User: The target is large ribosomal subunit protein uL22 from Fusobacterium nucleatum subsp. nucleatum: MEAKAITRFVRLSPRKARLVADLVRGKSALEALDILEFTNKKAARVIKKTLSSAIANATNNFKMDEDKLVVSTIMVNQGPVLKRVMPRAMGRADIIRKPTAHITVAVSDEQ

The starting design is a 94-residue minibinder: SAAMMIEIIKAILIVIAILNMFYRRAAKAKKKGGKGSKKERKRIFRILEALNKIESFLFKRLEKEDRKLNPDEPDYPTNDDEEDEKEFRRRMNQ

A model of the two together, with the target as the first chain:
């Protein structure tokens, strides 16, 4: 039995987010929250929020024991690349590309 | 190697967690007017700042290794590093 949460269209690099996700894959959910709290990366804050939502879904909707949860799945998928116009001198404008990602976290009480 | 850097980051995060506990204890002692607790907070802050720099360096090395393994993945610039530094400073000012 898995409980999951998804945060879509996050403005962060999928590469950077994947590196943070690798720190917590397979860890107990409570240990993963601690790891993410002290990882000084934007992706860690977003993943921690998504993990907290997955834990809440597990405990509230499926009556799972928080202490038995592990991070069974964590995925970082590429989202759409956002385009922004940056004005430049002499009437020119640049297009800046900003990456997005979709973060999926699932927790399970099965080992 | 990437596996070694990941393990070093995990070890650093454990030390950071422990030091944050002592940093918060020193903040509580300051409410009681202890001058010694201000010096203790400053020492802990210097260590946390050094560890944050090492963590950032290791993550940059991991990104470099991942680019070698995934050269076709797009790598658009972000301001995440600047945001991360600002967040570290914000947390330490509390």
């Amino acid at each position: 039995m898995e409980a999951k949460a998804i945060t879509r269209f996050v403005r962060l690099s999928p590469r950077k987010a994947r590196l943070v996700a690798d720190l917590v894959r397979g860890k107990s959910a409570l240990e993963a929250l601690d790891i993410l709290e002290f990882t000084n990366k934007k992706a860690a804050r977003v993943i921690k929020k998504t993990l907290s939502s997955a834990i809440a879904n597990a405990t509230n909707n499926f009556k799972m024991d928080e202490d038995k949860l592990v991070v069974s799945t964590i995925m970082v998928n590429q989202g759409p690349v956002l385009k922004r116009v940056m004005p430049r001198a002499m009437g020119r404008a640049d297009i800046i590309r900003k990456p997005t990602a979709h973060i999926t976290v699932a927790v399970s009480d099965e080992q | 190697s990437a596996a070694m850097m990941i393990e070093i980051i995990k070890a650093i995060l454990i030390v950071i967690a422990i030091l944050n506990m002592f940093y918060r204890r020193a903040a509580k002692a300051k409410k009681k007017g202890g001058k010694g607790s201000k010096k203790e907070r400053k020492r802990i802050f210097r260590i946390l700042e050094a560890l944050n720099k090492i963590e950032s360096f290791l993550f940059k090395r991991l990104e470099k290794e991942d680019r070698k393994l995934n050269p076709d993945e797009p790598d658009y610039p972000t301001n995440d590093d600047e945001e991360d530094e600002k967040e570290f400073r914000r947390r330490m000012n509390q």

Where does it sit?

Model: Binder helix 1 lies against target L23 and F38, and helix 2 crosses target L19 and N40. The following loop and helix 3 bring acidic side chains to the target's basic R15, K16, R18, K41, K42 and R45. Every structure and binding effect here is computed, not measured.

User: Could N70D give the binder a tighter predicted hold?

Model: No, a far looser one. Binder N70, in the loop, only grazes target R15 and R18, and D70 finds no steady partner. The binder shifts, and its I9 leaves target L23. Extra charge may unsettle an already acidic loop.

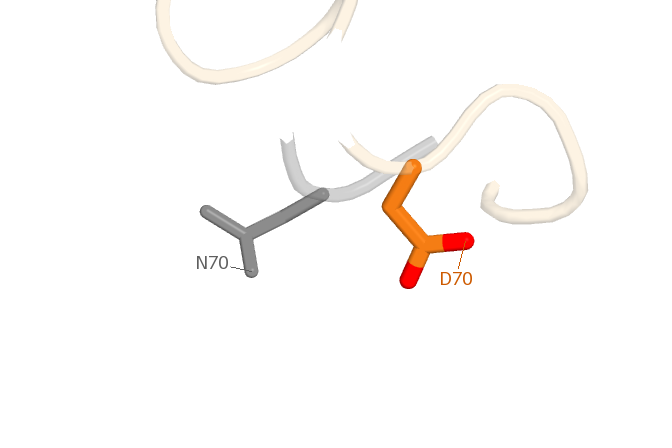
N70D, with the old binder overlaid on the new pose, the old side chain gray and the new orange; target residues, blue in close-ups, are too distant to appear. Throughout, dashed lines are the polar contacts of just the one model drawn; the text goes by what most predictions agree on, which may be fewer bonds.

User: Judge the D80E mutant: does predicted binding drop?

Model: No, it climbs. In helix 3, binder D80 forms a salt bridge with target K42, whereas E80 rests against target L12 and hydrogen-bonds to the S13 backbone. The extra methylene plausibly supplies the reach. This mutant becomes the running best.

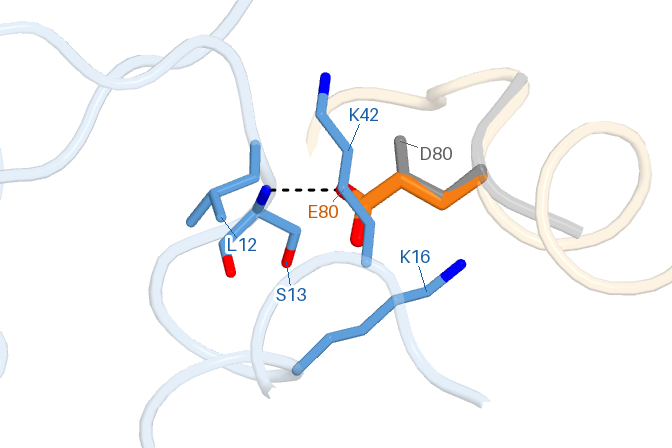
D80E with target L12, S13, K16 and K42.

User: Is D75Y predicted to improve on the running best?

Model: No, it is a step backward. Binder D75 pairs with target R15 from the loop, while tyrosine merely brushes R15 and K16. Binder D66 also loses its salt bridge to target R18. This basic patch appears to prefer a carboxylate.

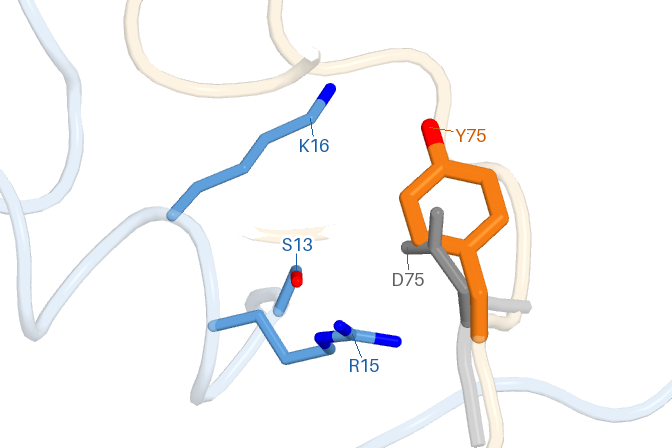
D75Y with target S13, R15 and K16.

User: Does F88H represent an improvement in modelled binding?

Model: No, a regression. Either ring at this helix 3 position only skims target N40, so the contacts don't explain the loss.

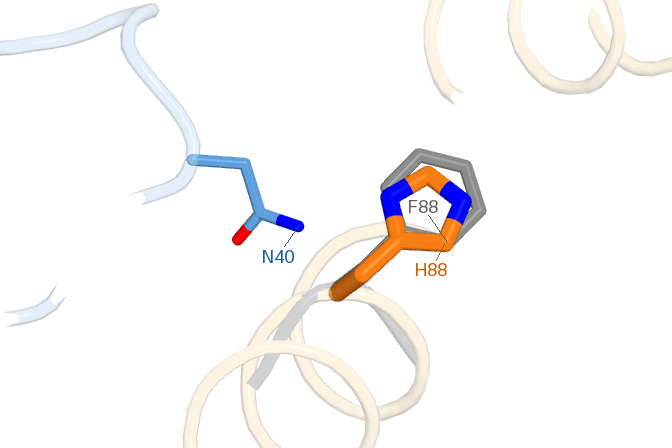
F88H beside target N40.

User: Could N52T tighten the expected hold?

Model: No, the hold stays similar, so N52 remains. In helix 2, binder N52 hydrogen-bonds to target N40, and threonine leans against that residue instead. That hydrogen bond seems replaceable.

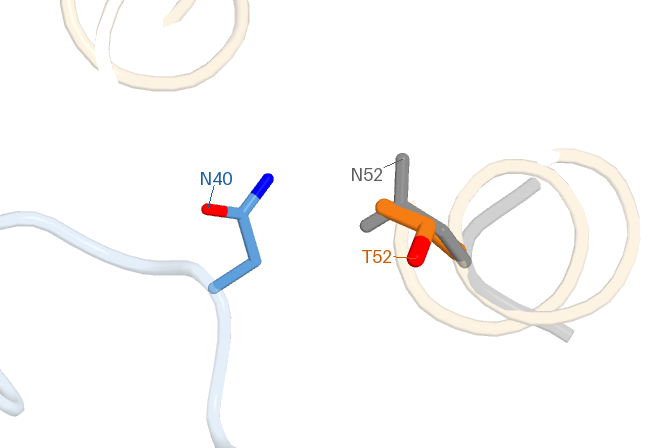
N52T beside target N40.

User: Judge M21K/R24F: does computed binding drop?

Model: No, it climbs. Neither helix 1 position has a steady partner in the running best. Now binder K21 lies against target D34 and F38, forming a salt bridge with D34, and binder F24 meets target F38, a favorable pairing of aromatic rings. Both mutations carry forward with D80E, though this mutant alone cannot divide the credit.

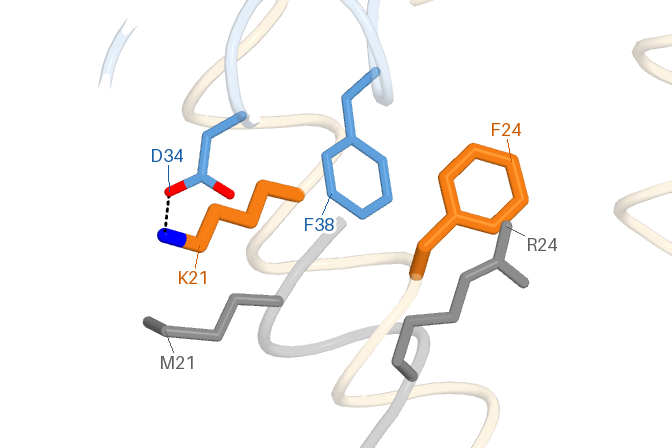
M21K/R24F with target D34 and F38, the old binder overlaid on the new pose.

User: Is E63L/E73D predicted to be an improvement on the running best?

Model: No, a large step backward. Binder E63 in helix 2 touches target K16 and L19, while binder E73 in the loop engages target R15 and pairs with R18. The mutant cannot be placed reliably, so its contacts are unknown. Removing one acid and shortening another may spoil the match to this basic patch, but neither mutation can be blamed separately.

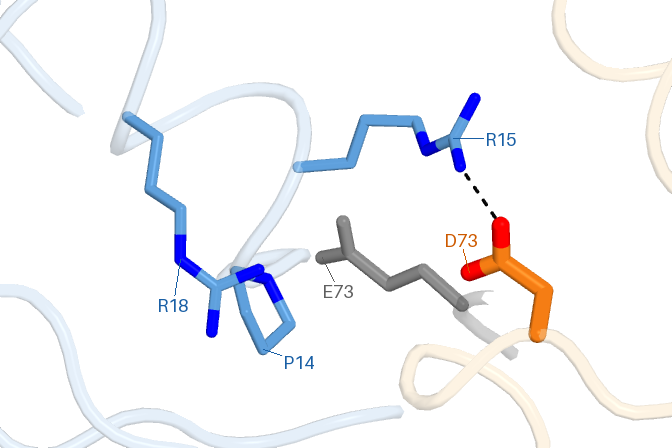
E73D with target P14, R15 and R18.

User: Does A17V/Y76W represent an improvement in predicted binding?

Model: No, probably a regression. Binder A17 in helix 1 nestles against target I35 and F38, while valine meets D34 and F38. In the loop, tryptophan keeps tyrosine's contacts with target V81, R97 and P99. Binder N52 and E55 lose their hydrogen bonds to target N40. Added bulk at either position might disturb the fit.

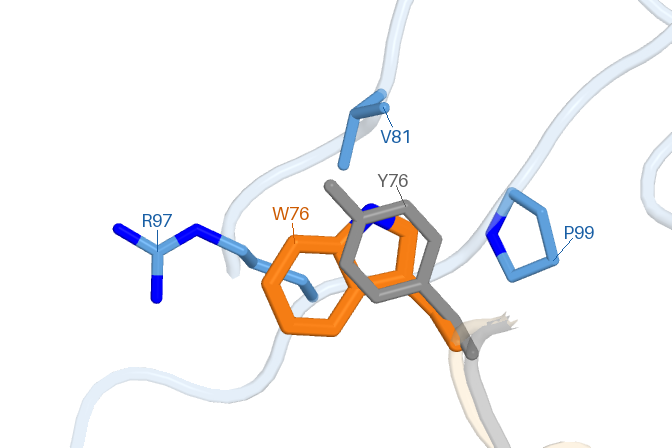
Y76W with target V81, R97 and P99.

User: Could F22H give a tighter modelled hold?

Model: No, probably a looser one. Neither side chain at this helix 1 position steadily touches the target, so the contacts offer no explanation.

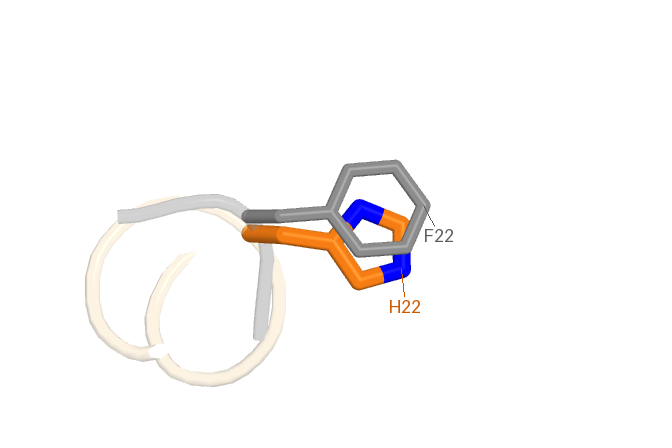
F22H, with no target residue near enough to draw.

User: Judge R91I: is binding expected to drop?

Model: Yes, it drops sharply. From helix 3, binder R91 hydrogen-bonds to the backbone of target E37 and lies against F38. Isoleucine, shorter and lacking a side-chain donor, only grazes target N40. The binder shifts, and its N52 and E55 lose their hydrogen bonds to target N40, suggesting that the arginine helps set the pose.

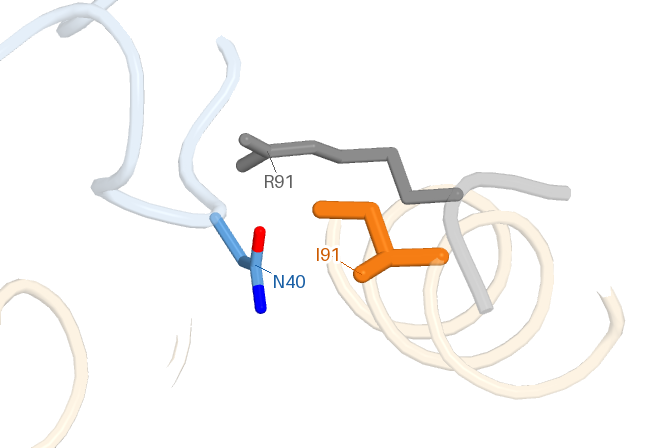
R91I near target N40, the old binder overlaid on the new pose.

User: Is K10Q/N20L predicted to beat the running best?

Model: No, they are roughly equal, and neither helix 1 mutation is kept. Binder K10 touches target D22 and L23, with a salt bridge to D22; glutamine instead hydrogen-bonds to the L23 backbone. Binder L20 stays against target F38 but lacks the asparagine's hydrogen bond to that residue's backbone. New nonpolar contacts, including binder F59 with target L23, may offset the losses.

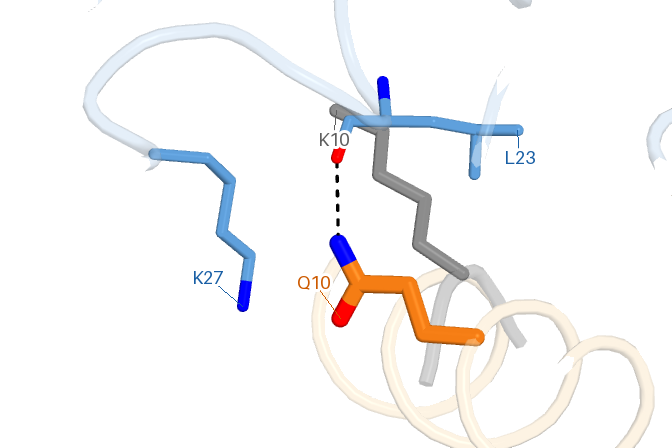
K10Q with target L23 and K27, the old binder overlaid on the new pose.

User: Does K21M represent an improvement in computed binding?

Model: Yes, an improvement. The restored methionine covers target D34 and F38 as lysine does, without the salt bridge, and binder D84 gains a salt bridge to target R45. A flexible nonpolar chain may suit the surface beside target F38 better. The running best is now D80E/R24F, which points to R24F as the source of the earlier double mutant's gain.

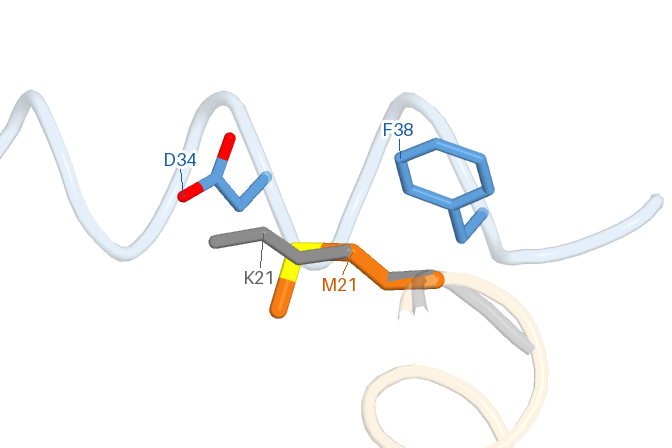
K21M with target D34 and F38.

User: Could F24K/E83D tighten the predicted hold?

Model: No, it becomes far looser. Binder F24 rests on target F38, and binder E83 in helix 3 pairs with target K42. Neither replacement keeps a steady contact. The lost ring, the shorter acid or both could be responsible.

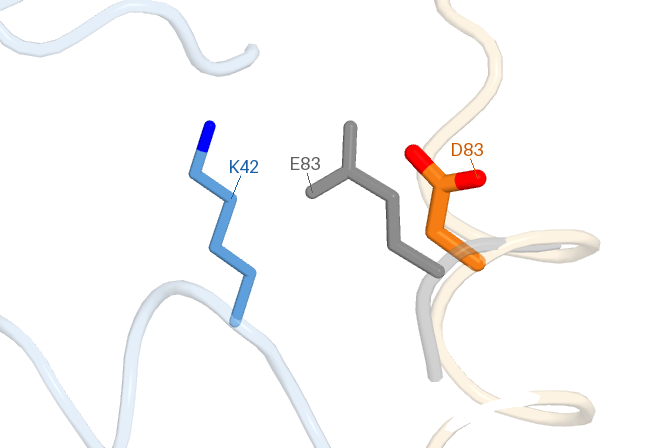
E83D with target K42.

User: Judge N70Q: does modelled binding drop?

Model: Yes, it drops steeply. In the running best, binder N70 hydrogen-bonds through its backbone to target R15. Glutamine has no lasting contact, and the pose shifts. Since aspartate also displaces the binder, charge alone is an unlikely explanation; the loop may depend on asparagine's particular length and hydrogen bonding.

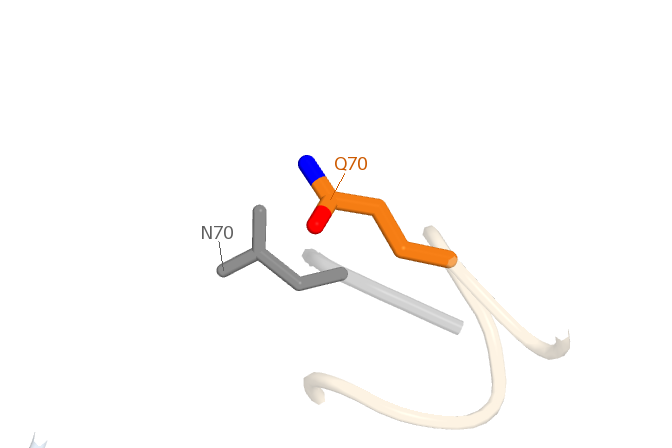
N70Q, the old binder overlaid on the new pose, with no target residue near enough to draw.

User: Is K10R/M21F predicted to improve on the running best?

Model: No, it is a step backward. Binder R10 trades the salt bridge with target D22 for hydrogen bonds to the D22 and L23 backbones, and sits against the target's likewise positive K27. Binder F21 loses methionine's contacts with target D34 and F38. Repulsion or lost packing could each contribute.

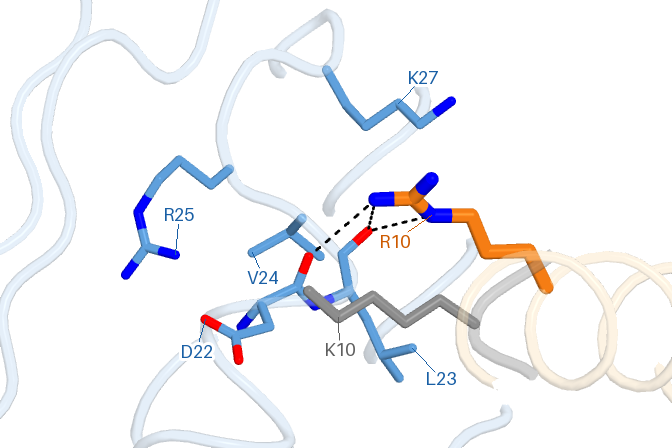
K10R with target D22, L23, V24, R25 and K27.

User: Which design is best overall?

Model: The D80E/R24F mutant, predicted to bind far better than the start, with a confidently modelled interface: SAAMMIEIIKAILIVIAILNMFYFRAAKAKKKGGKGSKKERKRIFRILEALNKIESFLFKRLEKEDRKLNPDEPDYPTNEDEEDEKEFRRRMNQ

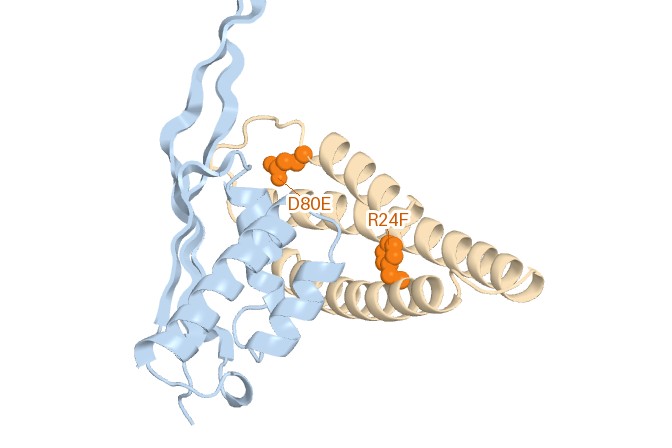
The final complex, target pale blue and binder pale orange, with the D80E/R24F side chains as orange spheres.

User: What does this target want from a binder?

Model: The predictions favor nonpolar cover around target F38, with an aromatic ring at binder position 24 and methionine rather than lysine at 21. Binder R91 flanks that patch and reaches target E37. Binder L13, I14, F59 and L62 cover target L19, V20 and L23, though no mutant tests them.

Along the target's basic surface, they favor acids: binder D66, E73 and D75 around target R15 and R18, and binder D81, E83 and D84 around target K16, K41, K42 and R45. Binder position 80 does better with glutamate, which reaches target L12 and S13, and position 70 prefers asparagine. Position 52 tolerates threonine.

They disfavor aspartate or glutamine at binder position 70, tyrosine at 75, isoleucine at 91, and histidine at 88 and probably 22, so even residues with little target contact deserve care. Shortening binder E73 or E83, or enlarging A17 or Y76, also looks risky, but that evidence comes only from paired mutations.